The target is a DUF7587 domain-containing protein from the wheat pathogen Pyrenophora tritici-repentis, possibly just one domain of it. Its site combines hydrophobic helix and strand surfaces with loop residues, including the chain's tail.

Target sequence: MSISLKENRHETLTAAQKETLEELRETSVPRYLFRGWHYGSGGGPKETINSTEEIIPHGSMNDREGHDFYELQESELKSMLECHYDGKTDIPSEISSWAASLMMIIFFAKRQQNLGYKGVHIALIDTHQLANDVLVWHAPHLNQEFEGCIHEYFAHGPIRGPGYKAVPYDLLEERGVE

Starting minibinder: DDDDDDADNPAEIFRIAFEELAKVFTSKTVKEDFRSLVEAFDNADEDDLEEFFDKVDKILIKFFLKVIEQV

The two are predicted to dock like this:
């Protein structure tokens, strides 16, 4: 089940669409989600913030911190999500991507370190401790076009505070051999 | 045997990832749980792999949460 986003509707989501998304968010998102990042992720610190204190997507940089998800027009939301999904930068994404499988995030982080990337970290969000304005969905629920992203979760907006933690991959590996 | 088989087999990719992680994560907290999973994994067919990787993730999440408490 997912909502269908219209590219030519220049109004905010309808009450029915919001109700569907809120129900899906409450029933389908795991408590813990994971993300790998390094110092060059997202095009580097001028384009995004990936740090031990916060994650700030490109579209949320500067003075966008008060931008609410449901204040986006349906057409804007569709375009932003599609650009994020396709890896395009035409529309600055207010989305960060997360995964439910820590094993795969650790494996991916290890490979990035072996390729020579600096500052490889593994981040966690505890969705039960996130600020109320950070909304997280299973990517397929946001648009039928994302049906193939069964392992991917999208979080909207800057992430900081008690529900966010990140550790260097090297520390995690060191503790794993103790 | 065939590189194309490896590229087209997602279960093989997950198996390689698990085996590499099991060699690295040898702490007392994780080691015994991983050892029994490696043995179970060697005997599993592809139909059982999703459930198997869910068990791996539960072990890793427990470990990760413990590390976070210490920092």

All structures and outcomes here are computed, and none has been checked by experiment. Each mutant is compared with the reference, the best design so far. Tyr32, Phe34 and residues numbered 100 or above belong to the target; all others named belong to the binder.

We begin with Phe18→Ile in the binder's first helix, where the ring rests on Met103. The change is predicted to stabilize the complex. Ile18 makes no lasting target contact and Phe14 loses its own, but Glu20 and Leu21 now reach Phe107, so the smaller side chain may let the helix settle differently. This mutant becomes the reference.

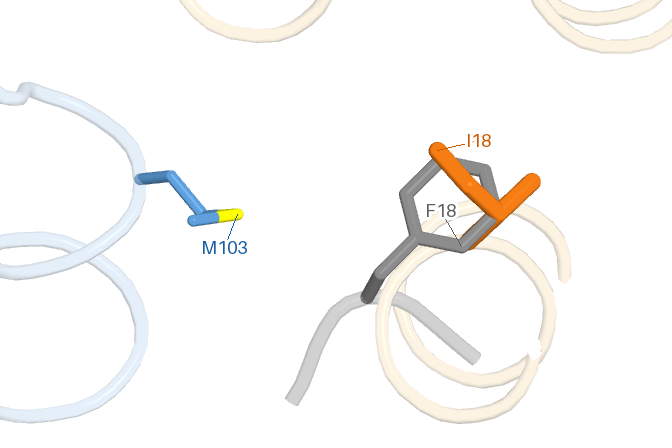
Phe18→Ile near Met103, with the old side chain gray, the new one orange and the target's residues blue. Dashes in these pictures mark polar contacts in a single prediction; the text counts only contacts that most of the models share.

Ser27→Asp + Val71→Ala alters a loop serine whose backbone hydrogen-bonds to Gly176 and a terminal valine that grazes Val167, Leu171 and Arg175. A much weaker binder is expected. Asp27 keeps the bond, while Phe63 loses Leu172, small differences that hardly explain so large a drop.

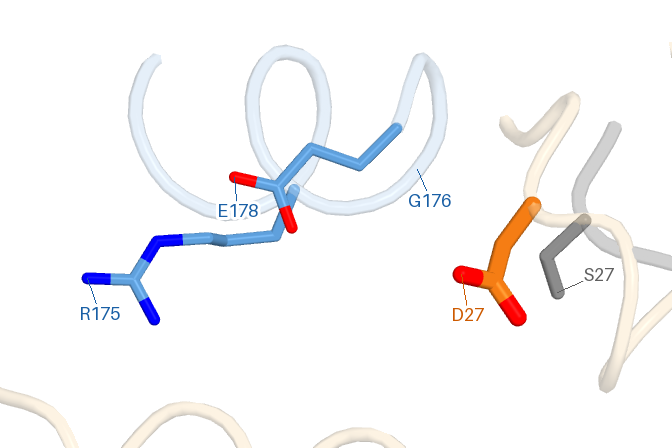
Ser27→Asp beside target Arg175, Gly176 and Glu178.

In the third helix, Phe63→Trp enlarges a ring lying against Leu172, Arg175 and Gly176. This is predicted to destabilize the complex. Trp63 retains only Leu172, and Val67 loses Arg175, suggesting that the bulkier ring fits poorly here.

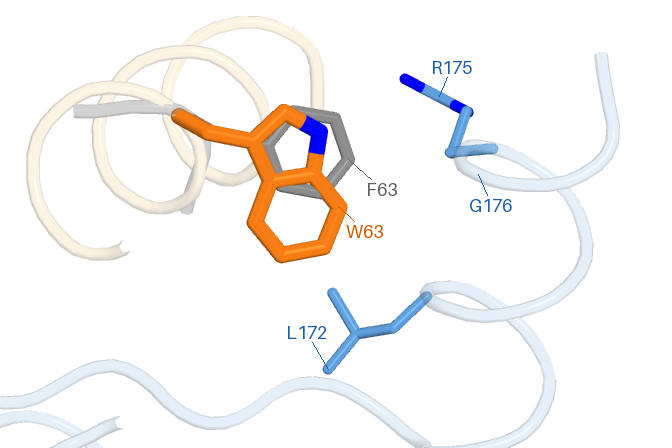
Phe63→Trp with target Leu172, Arg175 and Gly176.

Nearby, Leu65→Tyr replaces a side chain that touches the target's Tyr32. The mutant is expected to bind far more weakly. Tyr65 meets Leu124 and Lys165 instead, while Ile61 loses Leu102 and Phe64 loses Phe34. Accommodating the tyrosine probably disturbs its neighbors' hydrophobic packing.

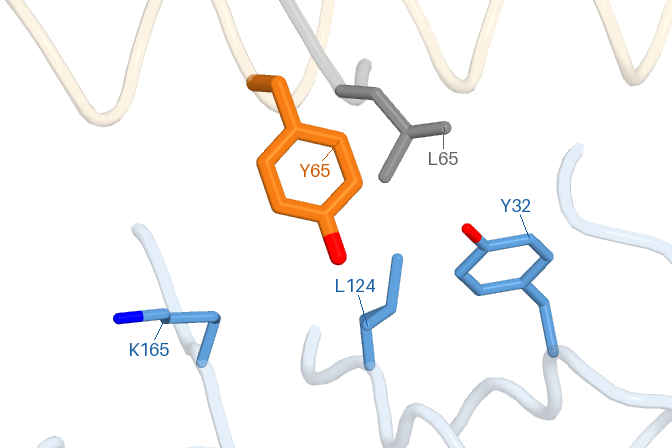
Leu65→Tyr among target Tyr32, Leu124 and Lys165.

Leu21→Val + Phe25→Met involves a first-helix leucine on Met103 and Phe107 and a loop ring on Ile106 and Leu172. The pair is predicted to destabilize the complex greatly. Both replacements only brush the target, so lost hydrophobic contact is the likely cause, though their shares cannot be separated.

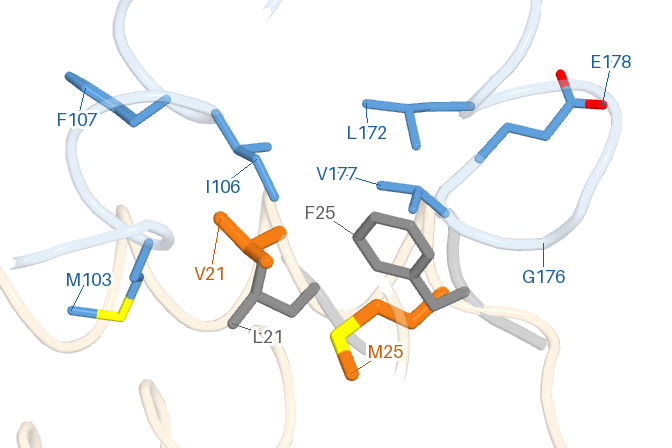
Leu21→Val + Phe25→Met facing target Met103, Ile106, Phe107 and Leu172.

Leu65→Phe puts another ring in place of the leucine touching Tyr32. The expected result is a weaker binder. Phe65 keeps Tyr32 and adds Leu124, but Ile68 loses Leu124. Like tyrosine, it seems to gain contact at a neighbor's expense.

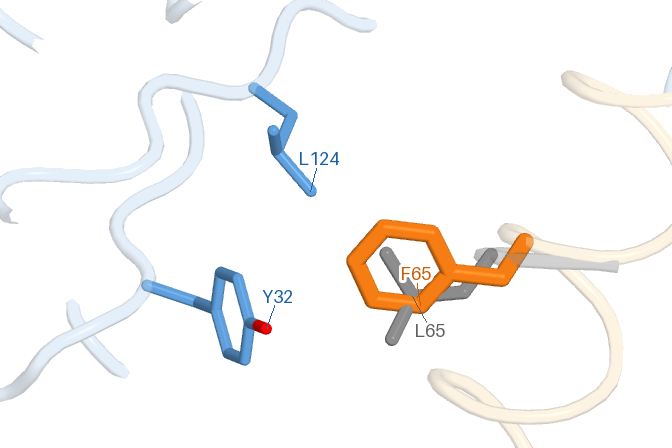
Leu65→Phe with target Tyr32 and Leu124.

Phe25→Gly + Phe63→Thr exchanges two rings that share Leu172, the first also touching Ile106 and the second Arg175 and Gly176. Strong destabilization is predicted. Neither new residue holds a contact and the binder shifts, suggesting that the rings together help fix its position.

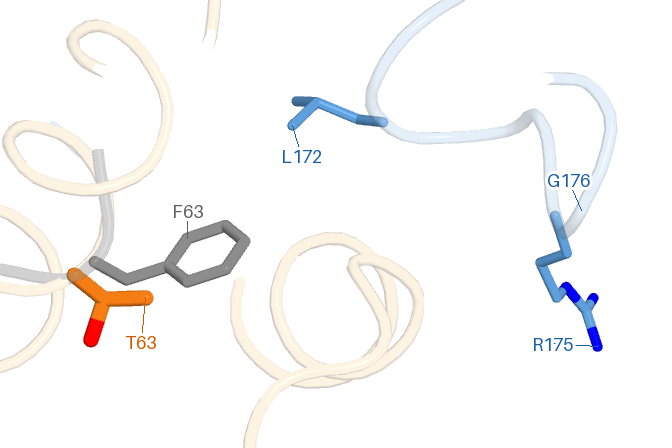
Phe63→Thr near target Leu172, Arg175 and Gly176.

Val24→Met + Asp57→Glu lengthens two side chains. In the first helix, Val24 touches Lys110 and Glu173; in the third, Asp57 hydrogen-bonds to Ser101 and the backbone of Leu102 and Met103. The mutant is expected to be a stronger binder. Met24 spans Ile106, Phe107 and Lys110, Glu57 preserves the hydrogen bonds, and Thr26 switches its backbone pairing from Gly176 to Glu173. Fuller hydrophobic coverage may help, but neither change is tested alone. Both join Ile18 in the reference.

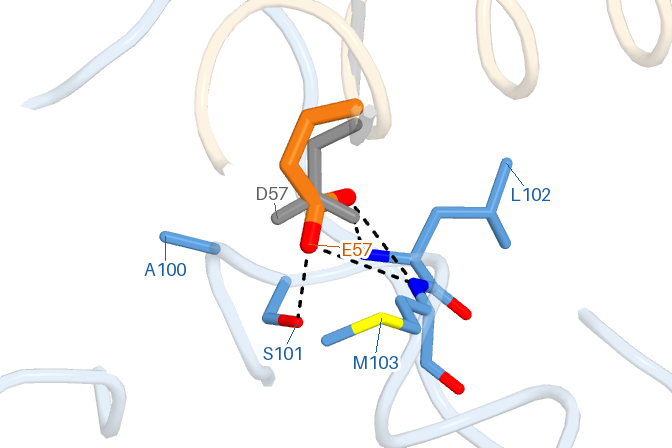
Asp57→Glu beside target Ala100, Ser101, Leu102 and Met103.

Phe25→Ala + Glu57→Asn replaces the loop ring, now against Ile106, Leu172 and Glu173, and the acid bonded around Ser101. The prediction is a far less stable complex. No reliable binding arrangement emerges, perhaps because two separate anchors go at once.

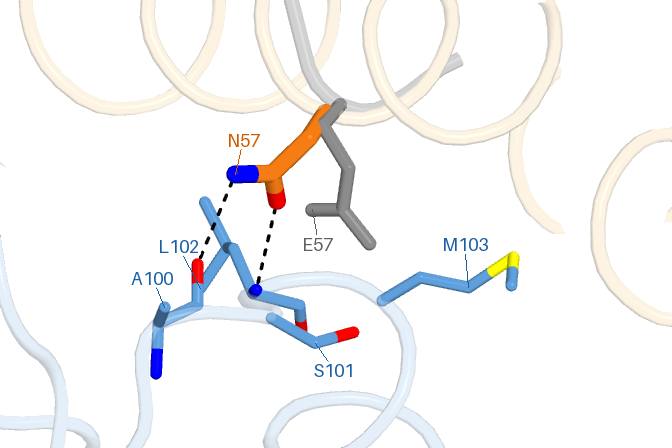
Glu57→Asn near target Ala100 through Met103.

Ser27→Met changes the loop serine, which now hydrogen-bonds to the backbone of Val177. Much weaker binding is expected. Met27 pairs with Gly176 through its backbone and touches Glu178, but Thr26 loses its pairing with Glu173, Phe25 leaves Leu172 and Met24 leaves Lys110. The long side chain may pull the loop out of register.

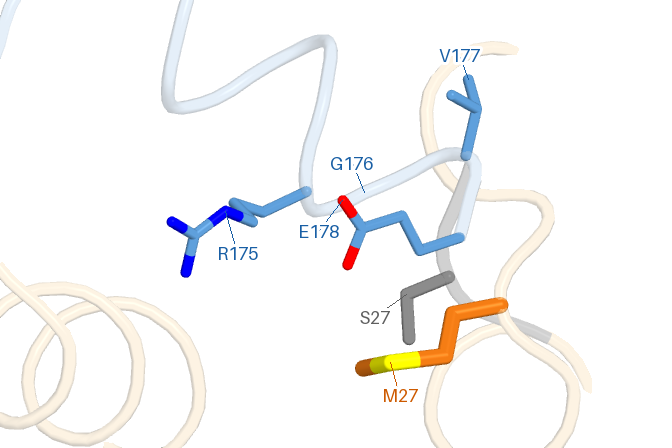
Ser27→Met along target Arg175 through Glu178.

Lys62→Asp + Leu65→Lys alters a third-helix lysine with no regular target partner and the leucine on Tyr32. Together they are predicted to destabilize the complex severely. Asp62 also stays clear, Lys65 merely skims Tyr32, and Phe25 loses Ile106 and Leu172. A charge may suit this hydrophobic edge poorly, though either change could be responsible.

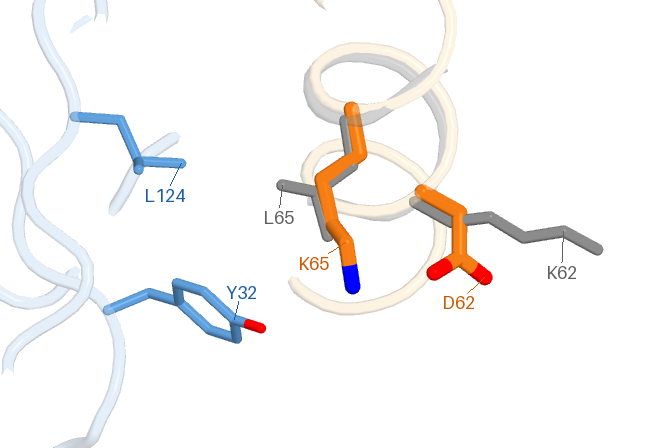
Lys62→Asp + Leu65→Lys with target Tyr32 and Leu124.

Ser27→Asp, this time alone, replaces the serine bonded to Val177. The mutant is expected to be a weaker binder. The backbones of Asp27 and Thr26 pair with Gly176, the pairing with Glu173 breaks, and Phe25 slips off Ile106 and Leu172. As with methionine, a shifted loop is the plausible cause.

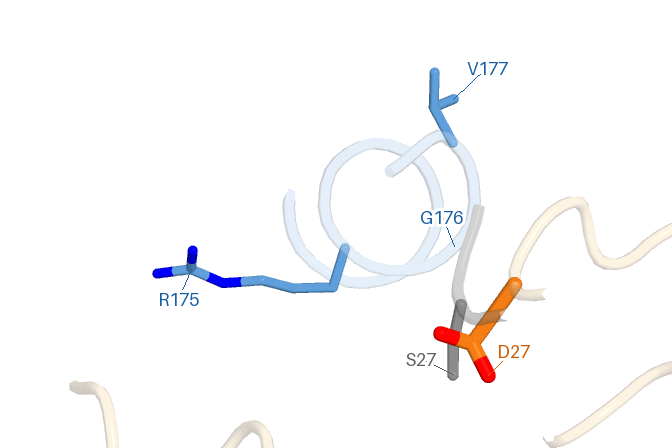
Ser27→Asp beside target Arg175, Gly176 and Val177.

Next door, Thr26→Pro changes a residue that bonds to the Glu173 backbone and touches Glu174. The complex is predicted to lose stability. Pro26 lies against Val177 instead, and Ser27 pairs with Gly176. Proline has neither an amide hydrogen nor a hydroxyl, which likely costs it threonine's bonds.

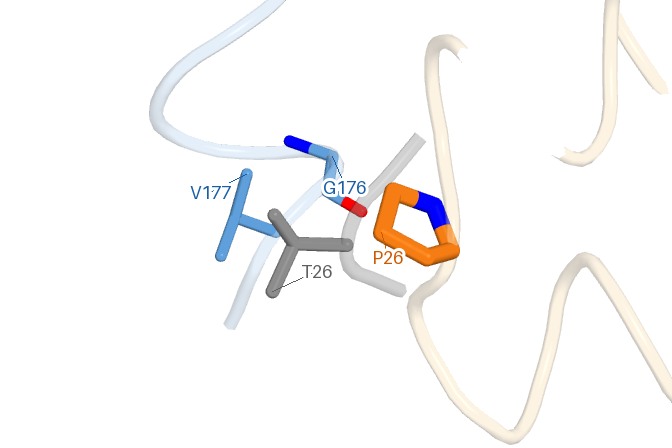
Thr26→Pro near target Gly176 and Val177, with the old binder overlaid on the new pose.

Phe25→Lys + Glu57→Ile puts a charge where the ring meets Ile106, Leu172 and Glu173, and a hydrocarbon where the acid bonds around Ser101. A far weaker binder is expected. It cannot be placed with confidence, plausibly because each position receives the opposite of the chemistry it had.

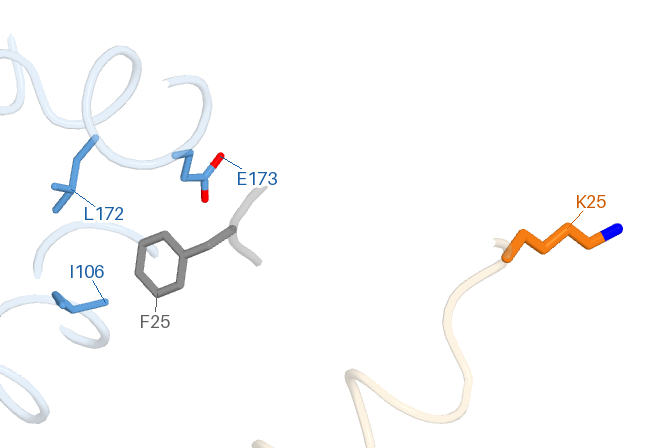
Phe25→Lys overlaid on the reference pose, with target Ile106, Leu172 and Glu173.

Phe25→Thr + Val67→Ala shortens that same loop side chain and a third-helix valine touching Leu172 and Arg175. This is predicted to destabilize the complex sharply. Placement is again uncertain, so thinner packing around Leu172 is only a possible explanation.

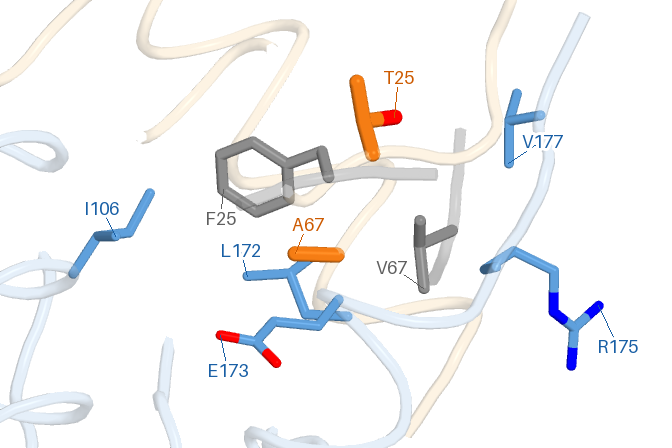
Phe25→Thr + Val67→Ala overlaid on the reference pose, near target Ile106, Leu172 and Arg175.

Ala17→Met + Glu57→Gln changes a first-helix alanine that grazes Phe107 and the acid bonded to Ser101, Leu102 and Met103. Binding is expected to weaken. Met17 reaches Met103 and Phe107, while Gln57 bonds to the backbone of Ala100 and Leu102, and Ile61, Phe64 and Ile68 lose some packing. A neutral amide may hold the third helix less well, though Met17 could contribute.

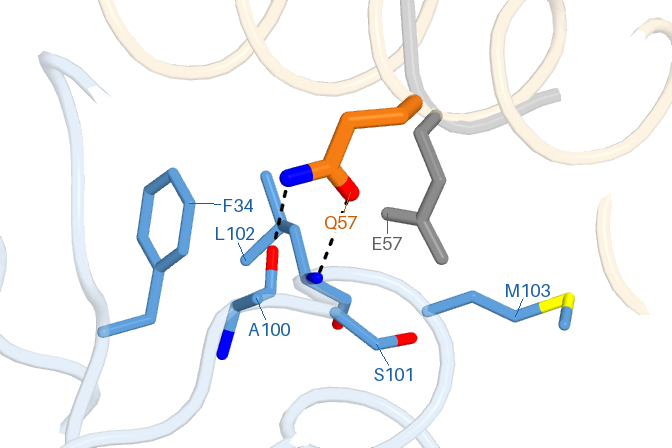
Glu57→Gln with target Phe34 and Ala100 through Met103.

Glu20→Leu + Glu57→Ala replaces two acids, one in the first helix against Phe107 and the other bonded around Ser101. The prediction is a much weaker binder. Leu20 still touches Phe107, but Ala57 has no lasting partner and Ile61 loses Leu102. The missing hydrogen bonds are a likely reason, although the pair does not isolate them.

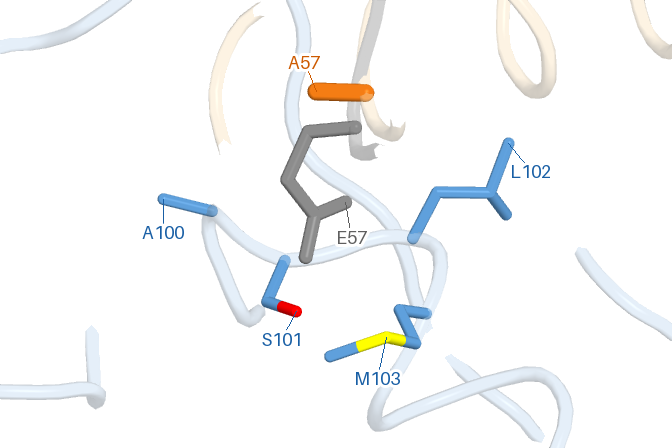
Glu57→Ala beside target Ala100 through Met103.

The best design carries Phe18→Ile + Val24→Met + Asp57→Glu. Its interface is confidently modelled, and it is expected to be a much stronger binder than the start.

Final sequence: DDDDDDADNPAEIFRIAIEELAKMFTSKTVKEDFRSLVEAFDNADEDDLEEFFDKVEKILIKFFLKVIEQV

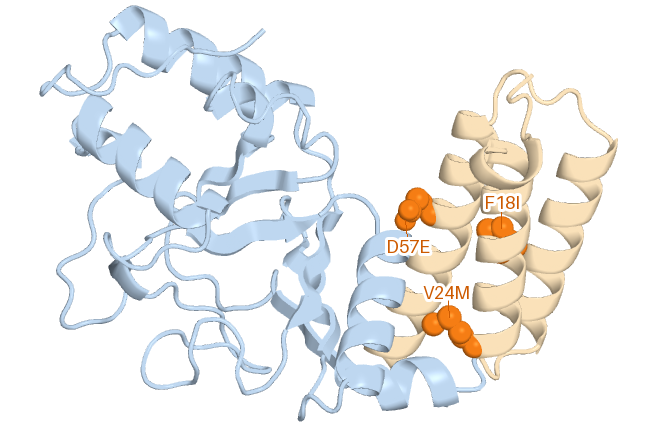
The final complex, with the target pale blue, the binder pale orange and the changed side chains as orange spheres.

For this target, the predictions favor a broad hydrophobic face held by a few polar links. Binder Leu21, Met24, Phe53 and Leu60 cover the helix bearing Met103, Ile106 and Phe107, with isoleucine preferred over phenylalanine at nearby position 18. Phe64 nests among target Phe34, Leu102, Ile122, Leu124, Val167 and Leu172, flanked by Ile61 and Ile68, though these three were never varied. Phe25, Phe63 and Val67 surround Leu172, and every mutant replacing Phe25 fares far worse, always alongside a second change.

On the polar side, the predictions favor an acid at position 57, where a carboxylate can cap the backbone amides at the start of a target helix, and Thr26 and Ser27 to bond with the backbone of Glu173 and Val177. They disfavor tryptophan at 63, aromatic rings and possibly charge in place of Leu65, proline at 26, and methionine or aspartate at 27.